Student: The target is a bacterial acylphosphatase, and the binder is a 67-residue minibinder.

Target sequence: MLKKQFVVYGIVQGVGFRYFTWKKATEIGLNGIVKNQRDGSVYILAEGSASQIDSFRDWLSHGPPSARVDRVEENDYSGTHSFGLFSVEH

Starting binder: QSLEERFKRLLRRAAQEGRDPQVREMEEFYREYQELRRRGENEEAERRLRLFYDDMQDGFEEYERRN

Predicted complex (target, then binder):
């Protein structure tokens, strides 16, 4: 199981991004979270297999129809956050 | 006023403000919501409505603060 964090930049808040991220992650079978950050980006923690993470990364590059994804920063997550079923945080 | 009524009001507002991508996305969500309701999956429909509405409402509130 891999643990990844993503920061998504663009027009990504207030456009349904967190809901559709939750929906996609749940369909894939990932654990983790999605939340808005104060700088306008969206932060995601995802835990899953390499293939699950690959599928999710591919989707994040486009996002839902109302979003404009300009950039996705991906890094390994080495923190202590406890991962459960994928959820939207505030 | 119910969450569904508040969602419909937000959708009308998006349409009036010319937010076409948001309107398309909200209409797609609403079709799925109605299908869940038709199948009797009311708790799931309401949970999804809450998640989606909260996200969209934040965007409208942010827009209001700028304009």

Where do they meet?

Tutor: The binder's second and third helices face the target's G14–G16 loop, the helix bearing R18, Y19, F20, W22 and K23, and nearby S66 and V88. All structures and binding effects here are computed rather than measured.

Student: Each trial alters the reference, the best design so far. True or false: D55S, in the third helix, binds less tightly than the start.

Tutor: False; predicted binding is far tighter, and it becomes the reference. Aspartate bridges to target R18 and hydrogen-bonds to the backbone of G16 and F17. Serine gives those up, but its own backbone bonds to target G14, V15 and G16. A smaller side chain probably lets the helix approach the loop.

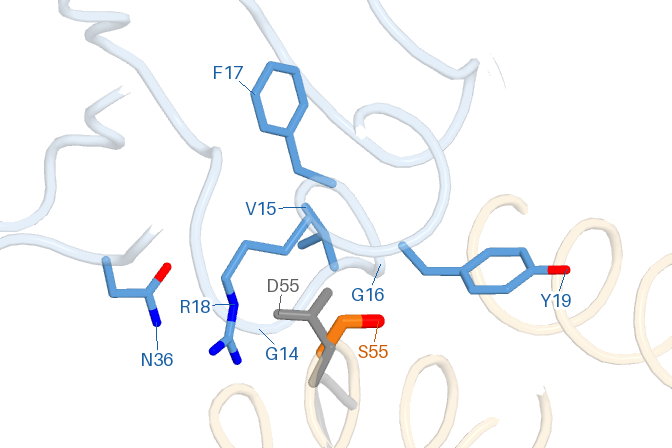
D55S near target G14–Y19, with the old side chain gray, the new one orange and target residues blue. The close-ups each come from a single predicted structure, whose polar contacts are dashed; the discussion ignores those that don't recur across predictions.

Student: Do E25S, R48W, L51A and D58N together compromise binding?

Tutor: Yes, severely, in the prediction. In the second helix, S25 trades target F20, P65 and S66 for V15. In the third, W48 shifts from target W22 toward K23, A51 loses V88, and neutral N58 loses the R18 salt bridge and N36 hydrogen bond. Any of these could contribute.

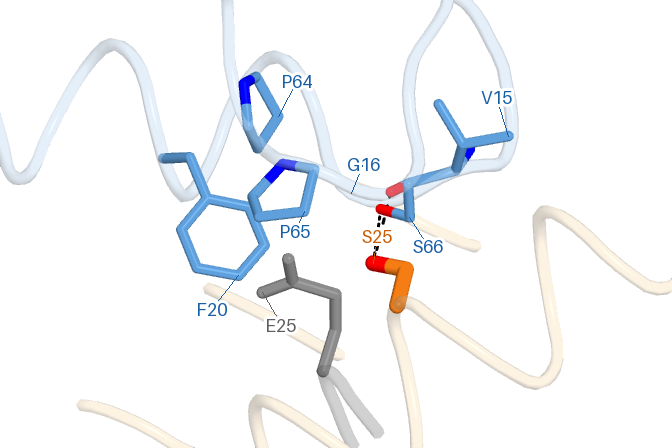
E25S near target V15, F20, P65 and S66.

Student: Predict the consequence of F29Y, E32K, E44K and R48L.

Tutor: Probably far weaker engagement. No reliable complex emerges, so the new contacts are unknown. In the reference, binder F29 and R48 lie against target Y19, and E32 pairs with target K23. A lysine there might repel it, but no substitution is isolated.

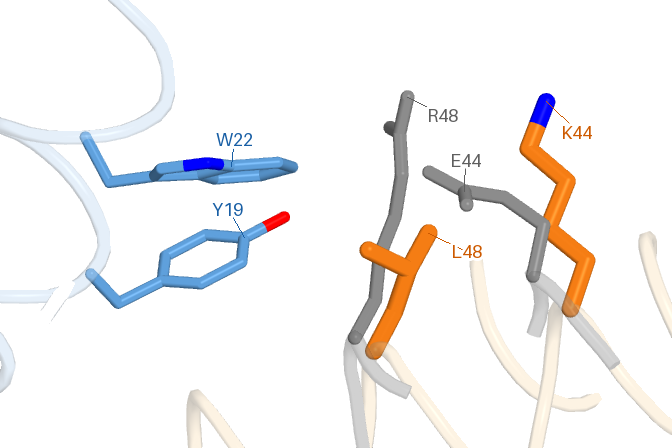
R48L and E44K near target Y19 and W22.

Student: Suppose someone swaps in E25R, E32D, S55D and D58Y. Is that an upgrade?

Tutor: No, a large predicted downgrade. R25 and D32 keep their target partners. D55 regains the salt bridge to target R18 but loses the backbone-to-backbone bonds, while Y58 leaves R18 and N36 for Q13. Since it undoes the first gain, S55D is a likely contributor.

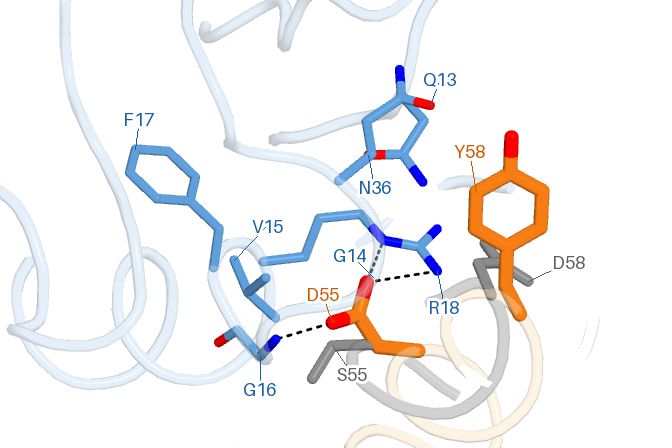
S55D and D58Y near target Q13–R18 and N36.

Student: Is complex formation favoured or disfavoured by F29H with S55N?

Tutor: Strongly disfavoured in the model, with no trustworthy placement of the binder. Histidine puts a more polar ring where phenylalanine meets target Y19, and asparagine may crowd the loop. Their effects cannot be separated.

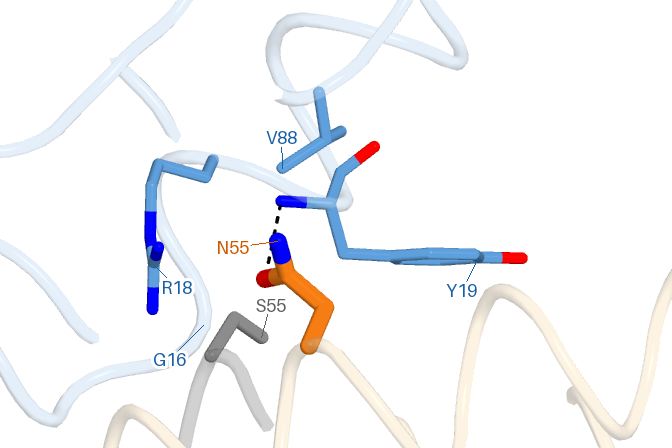
S55N near target G16, R18, Y19 and V88.

Student: True or false: R48Y binds less tightly than the reference.

Tutor: True, it is predicted to bind less tightly. Arginine lies against both target Y19 and W22, whereas tyrosine keeps only W22. A long, flexible cation may suit these two rings better than another rigid ring does.

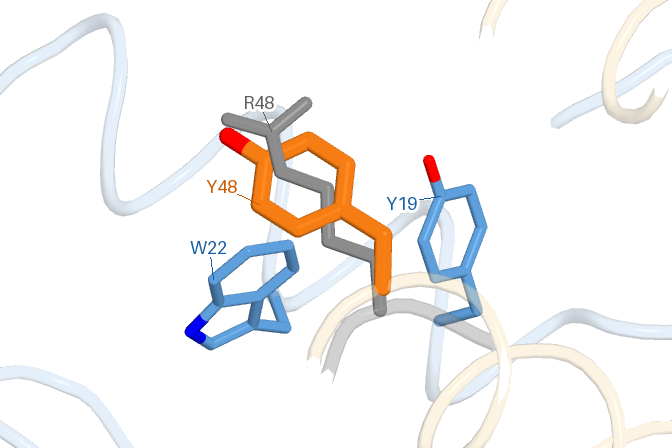
R48Y beside target Y19 and W22.

Student: Do E25D and R47K compromise binding?

Tutor: No, they bring a predicted improvement, and both carry forward. The shorter D25 keeps target F20 and P65 and hydrogen-bonds to S66, as do the backbones of binder P21 and Q22. K47, in the third helix, loosens its contact with target W22. The new bonds may explain the gain, though neither substitution is tested alone.

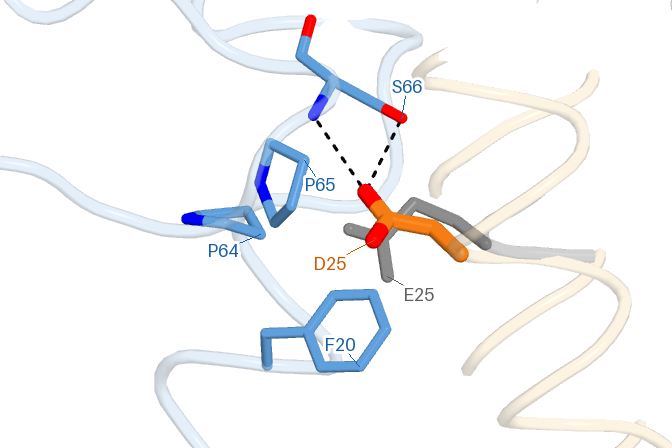
E25D near target F20, P65 and S66.

Student: What is the consequence of R48G for engagement?

Tutor: Probably weaker engagement. Without a side chain, this position loses target W22 and only grazes Y19. Glycine also tends to destabilize helices.

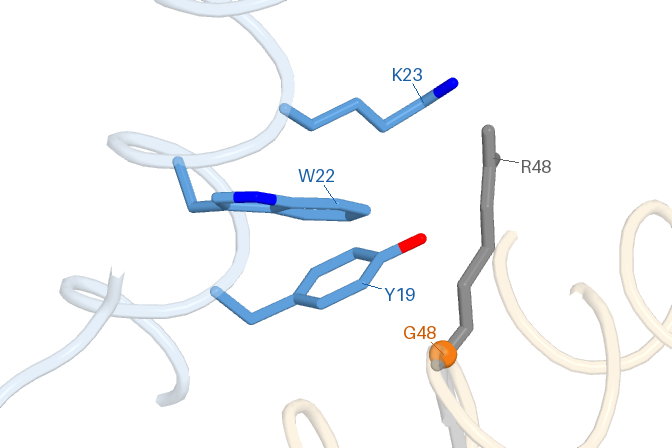
R48G near target Y19, W22 and K23.

Student: Would F52M, in the third helix, be an upgrade?

Tutor: Yes, a predicted upgrade, and the new reference. Both side chains rest on target Y19 and F20, but flexible methionine may fit between them more easily. Binder S55 gains a hydrogen bond to the Y19 backbone, although binder P21 and Q22 lose theirs to S66.

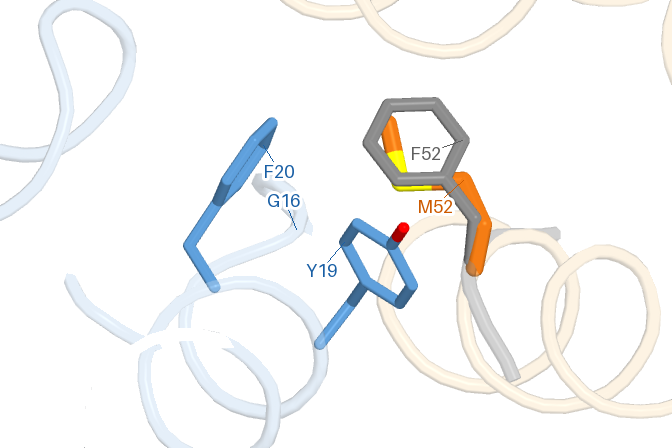
F52M beside target G16, Y19 and F20.

Student: Do E32F and K47R favour or disfavour the complex?

Tutor: They are predicted to disfavour it strongly. F32 forfeits the salt bridge to target K23 and finds no lasting partner, while R47 keeps the contact that lysine now makes with target W22. The lost charge pair is the likelier cause, though reverting position 47 may contribute.

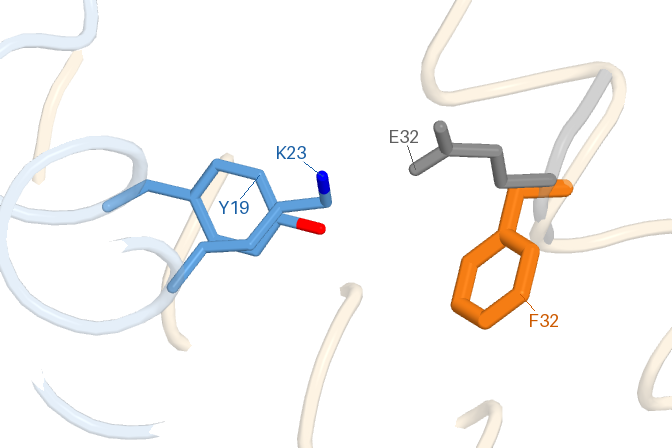
E32F near target Y19 and K23.

Student: True or false: F29Y alone binds less tightly than the reference.

Tutor: True, predicted binding is much weaker. Both rings sit against target Y19, so the contacts don't explain it. The added hydroxyl may be hard to accommodate.

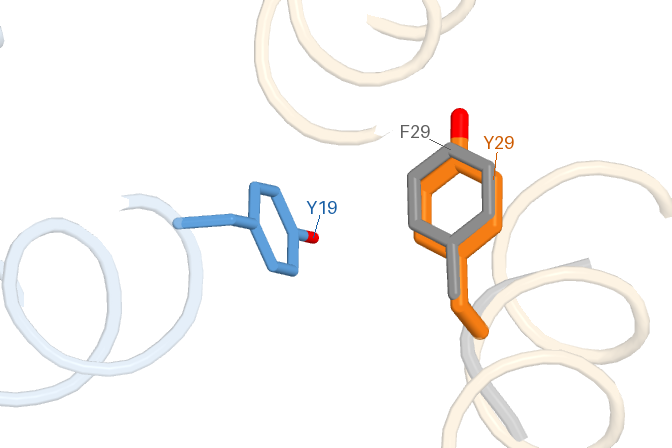
F29Y beside target Y19.

Student: Does L51R compromise binding?

Tutor: Yes, according to the prediction. Leucine spans target W22 and V88, but arginine keeps only W22. Binder K47 also loses W22, and S55 its bond to the Y19 backbone. A charged group probably suits this hydrophobic patch poorly.

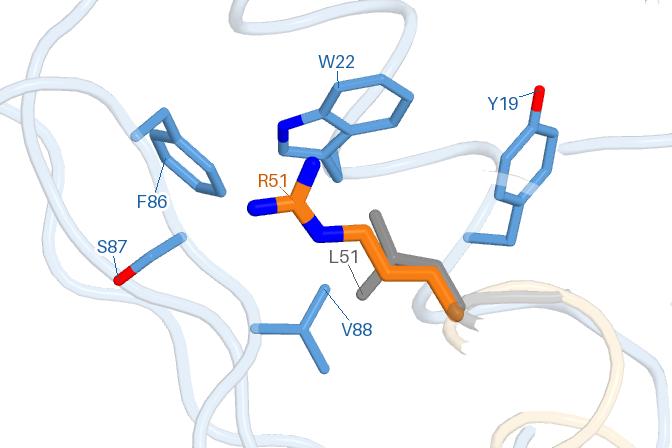
L51R near target Y19, W22 and V88.

Student: What do you predict for S55E?

Tutor: Probably much weaker engagement. Like the original aspartate, glutamate bridges to target R18 and bonds to the backbone of G16 and F17. Serine's backbone bonds to V15 and G16 disappear, along with its bond to Y19. Close approach seems worth more here than a salt bridge.

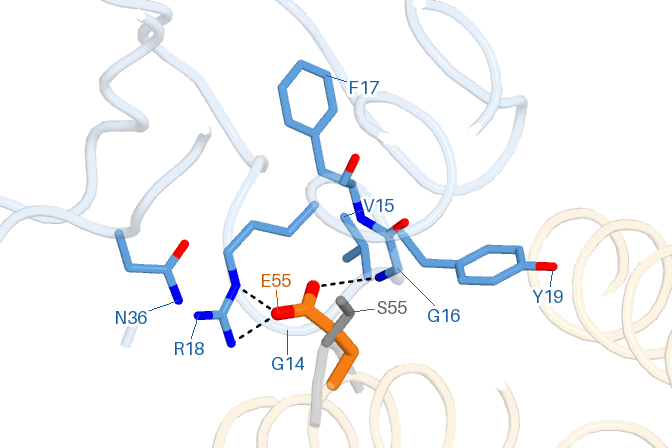
S55E near target G14–Y19.

Student: Suppose Q22D goes into the second helix. An upgrade?

Tutor: No, a predicted downgrade. Glutamine rests against target S66, while aspartate only brushes S66 and V15, perhaps because it is shorter.

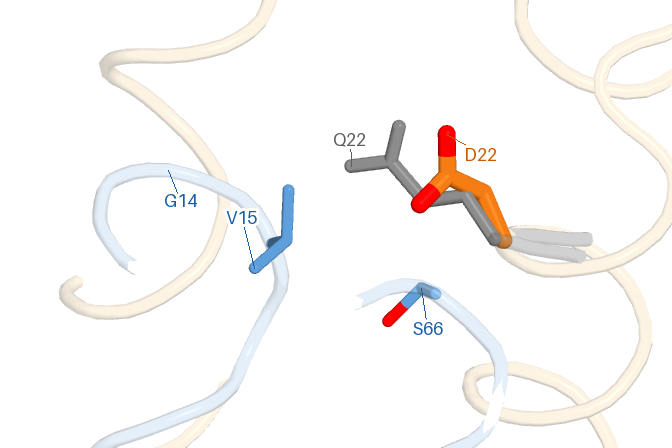
Q22D near target G14, V15 and S66.

Student: Is the complex favoured or disfavoured by P21I, F29V, L51I and M56V?

Tutor: Favoured in the model, and all four join the reference. I21 moves from target P65 to S66, V29 keeps Y19, and I51 adds Y19 to W22 and V88. V56 largely withdraws from target V15, and binder Q22 and D25 lose some contact around S66. Fuller hydrophobic packing at 51 may help, but the credit belongs to the set.

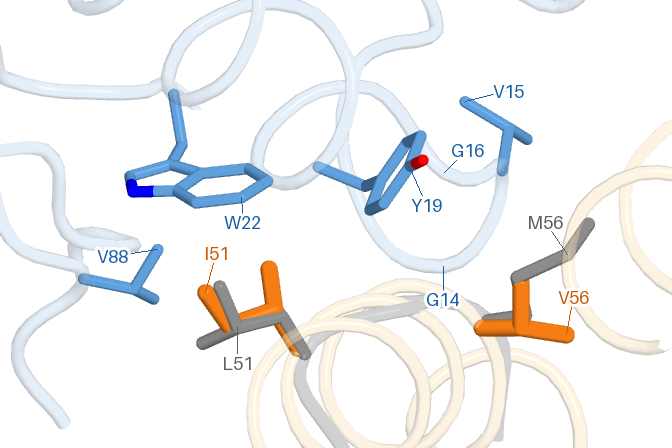
L51I and M56V near target G14–G16, Y19, W22 and V88.

Student: True or false: the variant with Q22V, K47I, I51T and G59K binds less tightly.

Tutor: True, it is expected to bind far less tightly. V22 and K59 gain contacts with target V15 and G14, and I47 keeps W22, but the smaller, polar T51 loses V88. Binder M52 also loses target F20, and D58 its bond to N36. The new loop contacts apparently don't compensate.

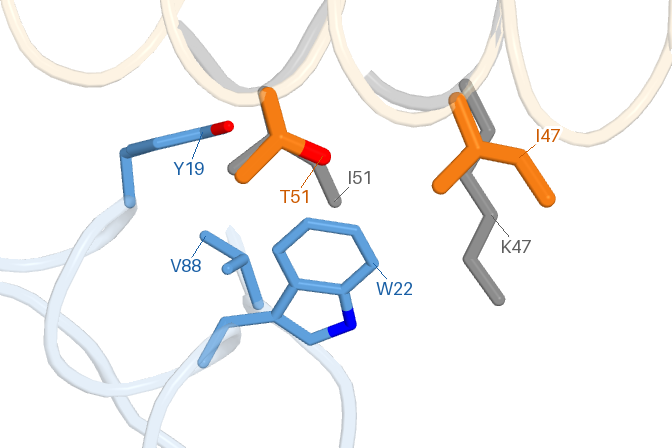
I51T and K47I near target Y19, W22 and V88.

Student: Does I21T compromise binding?

Tutor: Yes, predicted binding weakens. Threonine keeps target S66 and adds P65, yet binder M52 loses target F20. That suggests a small shift in packing, though the cause is uncertain.

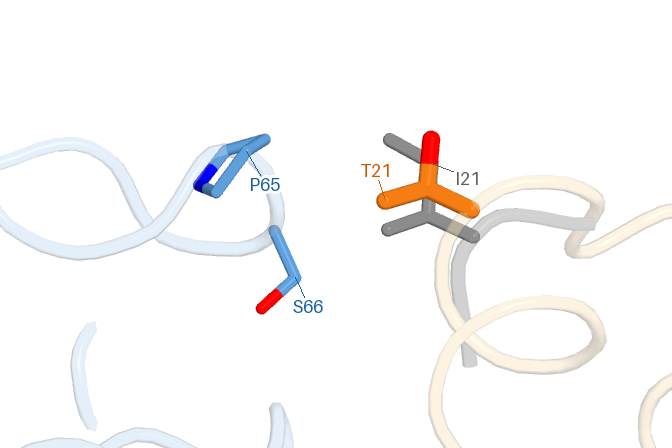
I21T beside target P65 and S66.

Student: Which design is best overall?

Tutor: The one carrying P21I, E25D, F29V, R47K, L51I, F52M, D55S and M56V. Its complex is confidently modelled, and its predicted binding is far better than the start's.

Final binder: QSLEERFKRLLRRAAQEGRDIQVRDMEEVYREYQELRRRGENEEAEKRLRIMYDSVQDGFEEYERRN

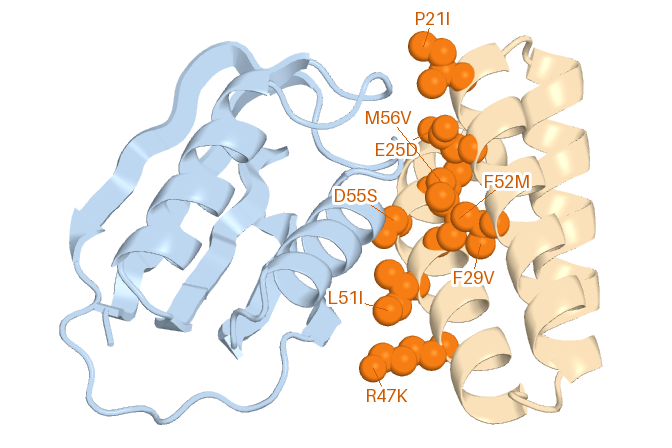
The final complex, with the target pale blue, the binder pale orange and side chains that differ from the start as orange spheres.

Student: So what does this target want from a binder?

Tutor: The predictions favour a small residue, serine, at binder position 55, with its backbone bonded to the target's V15–G16 loop. They favour nonpolar side chains around the target's aromatic helix: isoleucine at 51 against Y19, W22 and V88, methionine at 52 against Y19 and F20, and valine or phenylalanine at 29 against Y19. Binder R48 and K47 lie against target W22, while I21 meets S66 and D25 meets F20.

Acids supply the polar contacts: binder E32 with target K23, D58 with R18 and N36, and D54 with H90. Their individual value is less certain, since none is changed alone.

The predictions argue against acids at 55, arginine at 51, tyrosine at 29, tyrosine or glycine at 48, aspartate at 22 and threonine at 21.